Q: Here are a bacterial protein with a D-glutamate cyclase-like C-terminal domain and a 67-residue minibinder.

Target: MNTHRSIEKIVLQNDTRNISSLENFLKPNFINSAAKIILKNKGTVFITTGFYIVYAKASETDGPPGAIALGNALKKIGYKVVYVTDKWSIEILKGMTSDTIIDFPIHDHENSKEFAINLINELKPSVSISIERASLMEDGTYRNWKSQDISQYNAKLDYIFRNTSNTIGIGDGGNEIGMGNLFNEIKKTDGLPDKPAVTKVDELIVSSCSNWGAFGLICSISEIKSVNLLPSLNSAKNLIKKSVDLGAVEGLTGEKKYAVDGRDLDEDSICLNNLHEYLKNKSIL

Starting binder: MAWKEIKKIAWKIYRNEATIETIKELAEINKKHGAVVAAEHLIHVLRESKDPKDQELAKELEKLLKE

Predicted complex (target, then binder):
């Protein structure tokens, strides 16, 4: 009986981008390590997400559902959640939560750094979490998974993570905030971006889909707290549908579909179902 | 149906496994179903690739979409 598959193995299932090759370069329990950062640092949590798909002129479905699920879980255990995104994702998030959402302007590096520092000083986040946000590259640009330059469409949210502590990044492609932790390893890995991300975080979560990395984090927090904080399968499907109804697109094709990275809702839900089984096997209902 | 075939094509393109047959399939799906967003998105993925094969596929796809 193989009932002891780790949370890390569950969120790295069905990998389509060779991100799972990076697992051995992280702590064995990297999701648990991220959960501990959160639980040791009560207060206000910044959650940033949103990845713009240029030709679709819309943000993709990987990011917002995971961000909202994580924020809802954290509120249940006493955290205040503030979302930080840019103009391309803000209307999607506004329709998915009543929590505070900050519109981070798309601007040059110096003004973006100033905005980030002022935001940090005003709101004083105890933890900052990035889910599926394009990272700064070595050359000062922002790039998608195929190394296309998307800098003019991407707020420089890195400056939050570069100017505060207790930071967590969640990604699935090697181009997201936090992947700077594995800069050299990504650079050497076939199938991952040849211009790797440079922004580092205190704990990096890699997953086969960034929404799943967020669910893995919720699962680890749930295990530590002995209370199931995961969304239900239907609730998670509804978050994806809602994001699409609000304008998000499926990121692989740019089409308005109830799907994430080419996976329909039933295919996508297998990971979350396995996380629920993980908690059930530990008698956490 | 067209969605299932479009996502297979998209993964081939993203993995640098696309062939001339791949882009002919995409062009045909665009003719039948109007997959304009996917076709234009995937042209940009091919065009911006470092693999010269993919850049040539982008040129051929542009040609097929005009027919």
């Amino acid at each position: 009986m193989n009932t002891h598959r780790s949370i890390e193995k569950i969120v790295l299932q069905n990998d389509t981008r060779n991100i799972s090759s990076l697992e051995n370069f992280l702590k064995p329990n990297f999701i648990n390590s991220a959960a501990k950062i959160i639980l040791k640092n009560k207060g206000t949590v910044f959650i940033t997400t949103g990845f713009y798909i240029v030709y679709a002129k819309a943000s993709e479905t990987d990011g917002p559902p995971g961000a909202i699920a994580l924020g809802n879980a954290l509120k249940k255990i006493g955290y205040k959640v503030v979302y930080v995104t840019d103009k391309w994702s803000i209307e999607i998030l506004k329709g998915m939560t009543s929590d505070t959402i900050i519109d981070f302007p798309i601007h040059d590096h110096e003004n973006s750094k100033e905005f980030a520092i002022n935001l940090i000083n005003e709101l004083k986040p105890s933890v900052s979490i990035s889910i599926e946000r394009a990272s700064l590259m070595e050359d000062g640009t922002y790039r998608n998974w195929k190394s296309q330059d998307i800098s003019q469409y991407n707020a420089k949210l890195d400056y939050i993570f570069r100017n505060t502590s207790n930071t967590i990044g969640i990604g699935d492609g090697g181009n997201e905030i936090g992947m700077g932790n594995l800069f050299n390893e990504i650079k050497k890995t076939d199938g991952l971006p040849d211009k790797p991300a440079v922004t580092k975080v205190d704990e990096l979560i890699v997953s086969s889909c960034s929404n799943w990395g967020a669910f893995g984090l919720i699962c680890s927090i749930s295990e530590i707290k002995s209370v199931n904080l995961l969304p239900s399968l239907n609730s998670a499907k509804n978050l994806i549908k809602k994001s699409v109804d609000l304008g998000a697109v499926e990121g692989l094709t740019g089409e308005k579909k109830y799907a994430v990275d080419g996976r329909d809702l039933d295919e996508d839900s297998i990971c979350l179902n396995n996380l629920h089984e993980y908690l059930k096997n530990k008698s956490i209902l | 149906m067209a969605w299932k075939e479009i996502k297979k094509i998209a993964w081939k393109i993203y993995r640098n496994e696309a062939t001339i047959e791949t882009i002919k399939e995409l062009a045909e799906i665009n003719k039948k179903h109007g997959a304009v967003v996917a076709a234009e998105h995937l042209i940009h993925v091919l065009r911006e690739s470092k693999d010269p094969k993919d850049q040539e596929l982008a040129k051929e796809l542009e040609k097929l979409l005009k027919e």

Where do they meet?

A: Mostly on target loops, around W145 to Q148 and E250 to G262, with T16, R17 and helical Y55 also involved. The binder uses mainly helices 1 and 3. Every structure and binding verdict here is a computed prediction, not a measurement.

Q: Is the A10G, E40H variant worse at binding than the starting design?

A: Yes, it is predicted to be worse. Binder A10 rests on target L252, and E40 on target Y55. Glycine removes a methyl group and can loosen a helix, but the variant has no reliable pose to show which replacement matters.

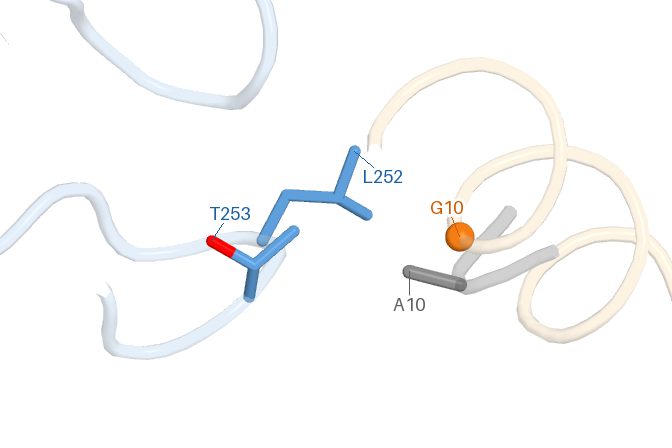
A10G near target L252 and T253, with the old side chain gray, the new one orange and target residues blue. Throughout, dashed lines are the polar contacts of just the one model drawn; a bond that most other predictions lack is treated as absent in the text.

Q: Will K7V with E40H let the binder engage the target more strongly?

A: No, far less strongly in the prediction. Binder K7, in helix 1, hydrogen-bonds to the backbone of target G262 and forms a salt bridge with E267. Valine's side chain can do neither, though the placement is uncertain and E40H may contribute.

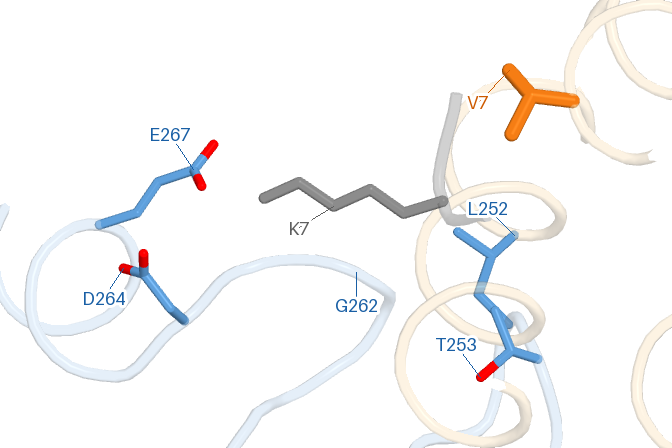
K7V laid onto the earlier design's pose, near target L252, G262 and E267.

Q: Are A38K, H41Y, H44I and E48T together likely to strengthen binding?

A: No, they probably weaken it greatly. The original helix 3 residues touch target E255, T253, Y55 and Q148, respectively. Larger side chains at 38 and 41 might crowd the target loop, but no trustworthy pose emerges to check that.

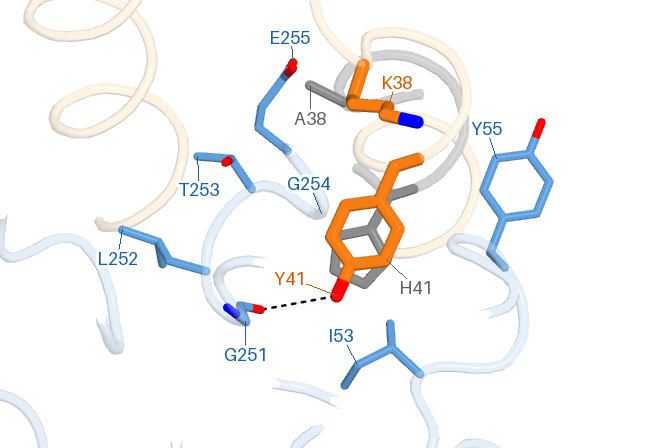
H41Y and A38K near target Y55, T253, G254 and E255.

Q: Do Y14M and E48H tend to improve or spoil binding?

A: They are predicted to spoil it badly. Binder Y14, in helix 1, lies against target W145, K146 and L252 and hydrogen-bonds to L252's backbone, while E48 touches target Q148. Methionine lacks the ring and hydroxyl, but the new contacts cannot be determined.

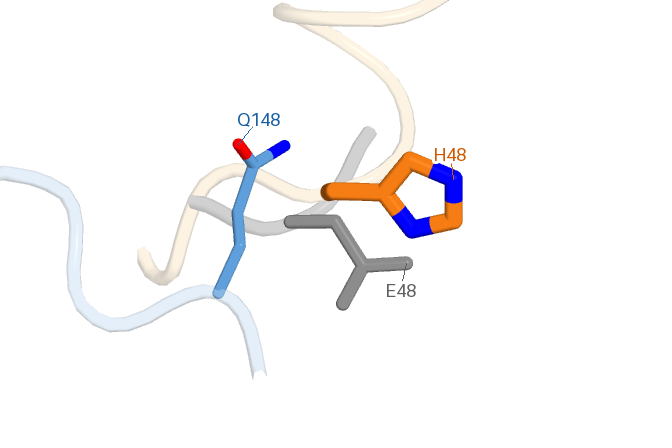
E48H laid onto the earlier design's pose, beside target Q148.

Q: Do W11V, Y14I, A35H and H44V confer improved recognition?

A: No, predicted recognition worsens. Binder W11, in helix 1, covers target T16, R17 and L252, and loop residue A35 grazes target E255. Trading the rings at 11, 14 and 44 for smaller side chains may leave gaps, although the modelled placement is unreliable.

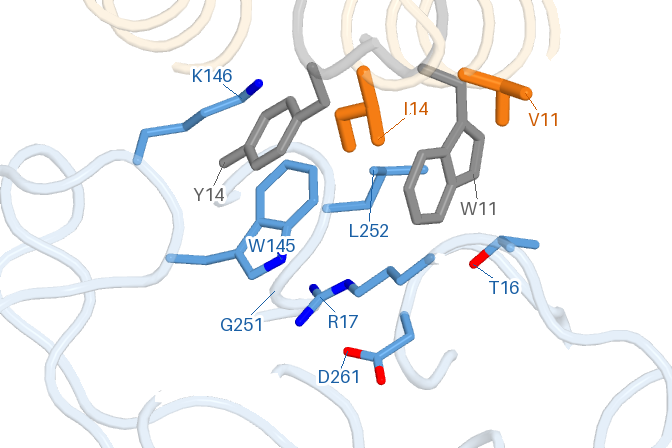
Y14I and W11V near target T16, R17, W145, K146 and L252.

Q: Is the A35S, A38G variant worse at binding than the starting design?

A: No, it is predicted to be far better and becomes the best design so far. Binder G38 keeps the backbone hydrogen bond to target E255 without alanine's packing, and S35 has no lasting contact. Binder W3, in helix 1, gains a hydrogen bond to target T253 and contact with A259, while E48 slips off target Q148. Removing the methyl may let the binder settle better, but neither replacement is tested alone.

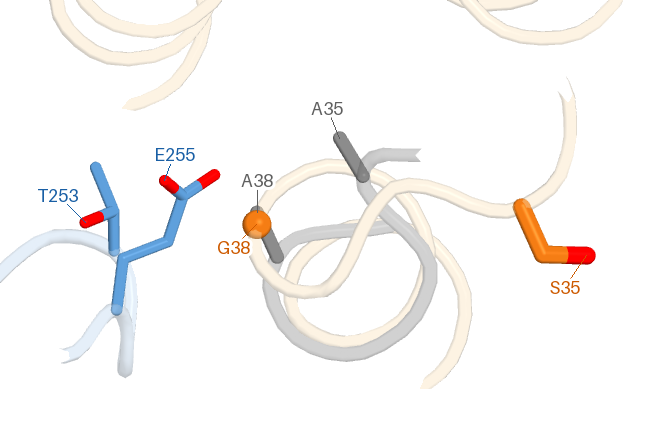
A38G and A35S near target T253 and E255.

Q: Will adding Y14M and H44Y let the binder engage the target more strongly?

A: Yes, the prediction is stronger, so both are kept. Binder H44 contacts target Y55, whereas the larger Y44 spans V54, Y55 and Q148, hydrogen-bonding to Q148. At binder position 14, tyrosine's contacts with target R17 and W145 give way to methionine's with W145 and K146. The broader reach of Y44 is a plausible cause, and M14, despite its earlier showing, is acceptable in this setting.

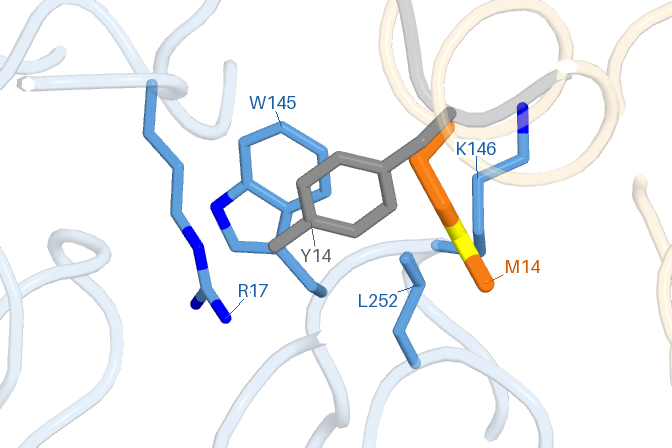
Y14M near target R17, W145, K146 and L252.

Q: Are K7V, A10G, E48H and K50S likely to strengthen binding further?

A: Yes, likely, and all four carry forward. Binder V7 gives up lysine's hydrogen bond to target G262 but nestles against it and nonpolar L252. G10 only brushes target W145 and L252, while H48 meets target Q148 more fully than glutamate does. In the following loop, where K50 has no lasting contact, S50 hydrogen-bonds to target K146's backbone. Binder K4 also gains salt bridges to target D264 and E267, and W3 a hydrogen bond to target E250. Three of these replacements appear in earlier losing variants, so their company seems to matter.

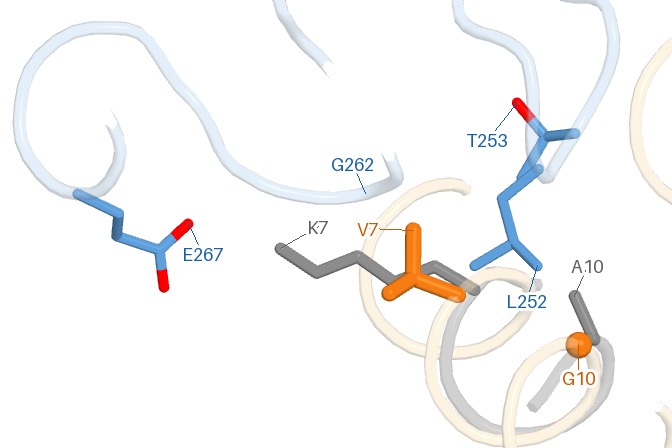
K7V and A10G near target L252, T253, G262 and E267.

Q: Do I6E and E40N tend to improve or spoil binding?

A: They are expected to spoil it severely, and no dependable pose remains. Binder I6, in helix 1, sits against target T253, and E40 against target Y55. Glutamate at 6 may be repelled by nearby target E255, though E40N could share the blame.

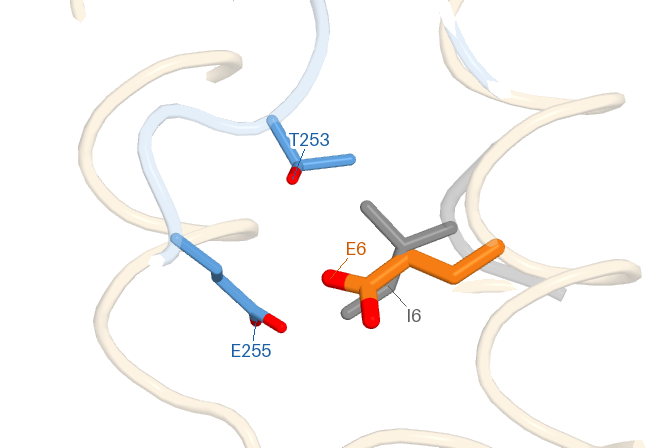
I6E near target T253 and E255.

Q: Does E40H with Q55R confer improved recognition?

A: No, predicted recognition is about the same, and neither is kept. Binder H40 leans on target Y55 as glutamate does, and binder position 55, in helix 4, has no stable contact either way. Binder H41 loses contact with target I53 and hydrogen bonds to the T253 and G254 backbone, at no evident cost.

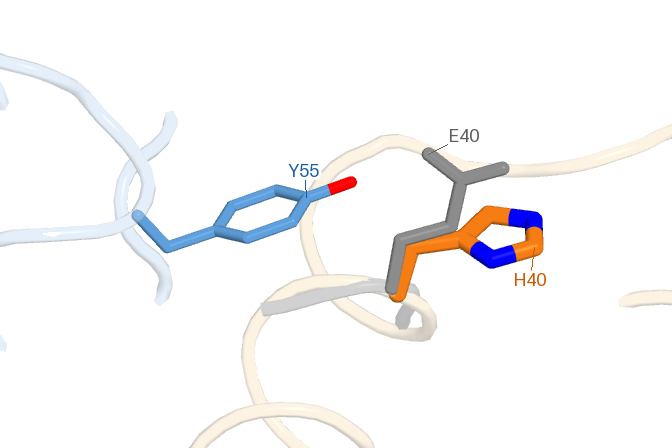
E40H beside target Y55.

Q: Is the E40H, E56A variant worse at binding than the best design so far?

A: Yes, far worse in the prediction. Binder H40 adds a hydrogen bond to target Y55, and position 56, in helix 4, stays off the interface. Yet binder W3 loses its bond to target E250, V7 leaves target L252, and W11 leaves target R17. Since the previous variant tolerates H40, E56A or the pairing may indirectly unsettle helix 1.

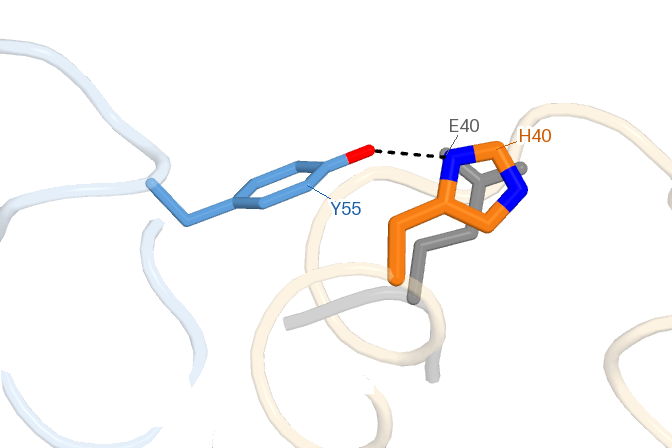
E40H with target Y55.

Q: Will V36L and Q55R let the binder engage the target more strongly?

A: No, about as strongly, by prediction, so neither is kept. Binder loop residue V36 only skims target E255, and neither L36 nor R55 holds a contact, so little is at stake.

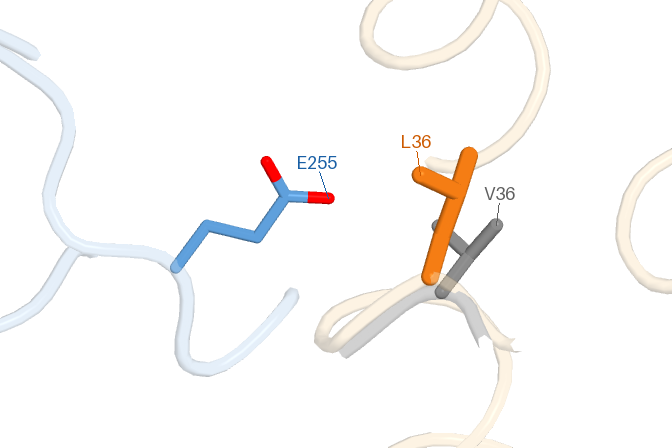
V36L near target E255.

Q: Are E28R and E67Q likely to strengthen binding?

A: No, they are probably neutral and are left out. Neither binder position, in helix 2 and at the chain's end, engages the target before or after. Binder H41 again loses its links to target I53, T253 and G254 without apparent penalty.

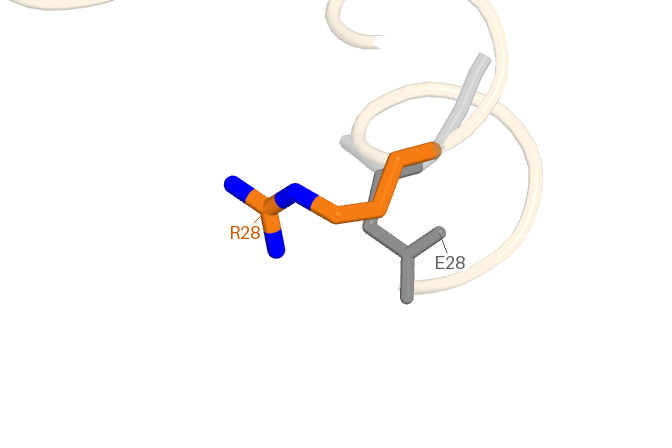
E28R, with no target residue close enough to draw.

Q: Do K4N and V45Y tend to improve or spoil binding?

A: They are predicted to spoil it. Neutral N4 forfeits the salt bridges to target D264 and E267. In helix 3, binder V45 fits against target W145 and K146, whereas Y45 merely grazes several residues, suggesting it is too bulky. Binder M14 shifts from target R17 toward L252, and W3 loses its bond to target E250.

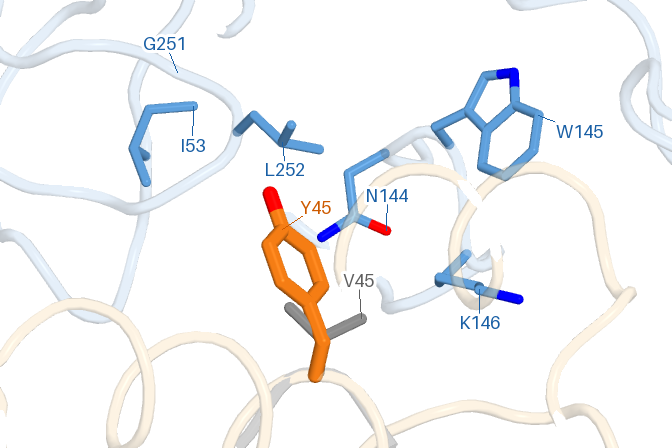
V45Y near target I53, W145, K146 and L252.

Q: Which design is best overall?

A: The one carrying K7V, A10G, Y14M, A35S, A38G, H44Y, E48H and K50S. It has a confidently modelled interface and is predicted to bind far better than the start.

Final binder: MAWKEIVKIGWKIMRNEATIETIKELAEINKKHGSVVGAEHLIYVLRHSSDPKDQELAKELEKLLKE

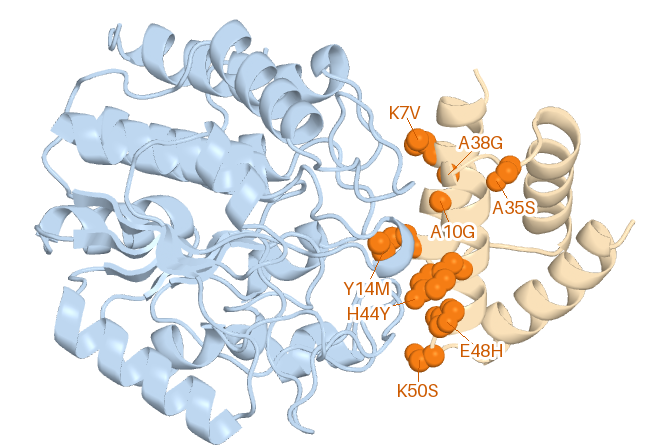
The final complex, with the target pale blue, the binder pale orange and side chains that differ from the start as orange spheres.

Q: What does this target want from a binder?

A: The predictions favor large aromatics at binder 3 and 11 and nonpolar side chains at 6 and 7, together covering the target's E250 to G262 loop, with a positive charge at 4 facing D264 and E267. On helix 3 they favor glycine at 38 against target E255, histidine at 41 beside T253, tyrosine at 44 across Y55 and Q148, and compact valine at 45. Methionine at binder 14 and serine at 50 suit target W145 and K146.

Avoid acid at binder 6, bulk at 38 or 45, shrinking W11, and dropping the charges at 4 or 56. All these lessons come from combined replacements, so each position's own share remains uncertain.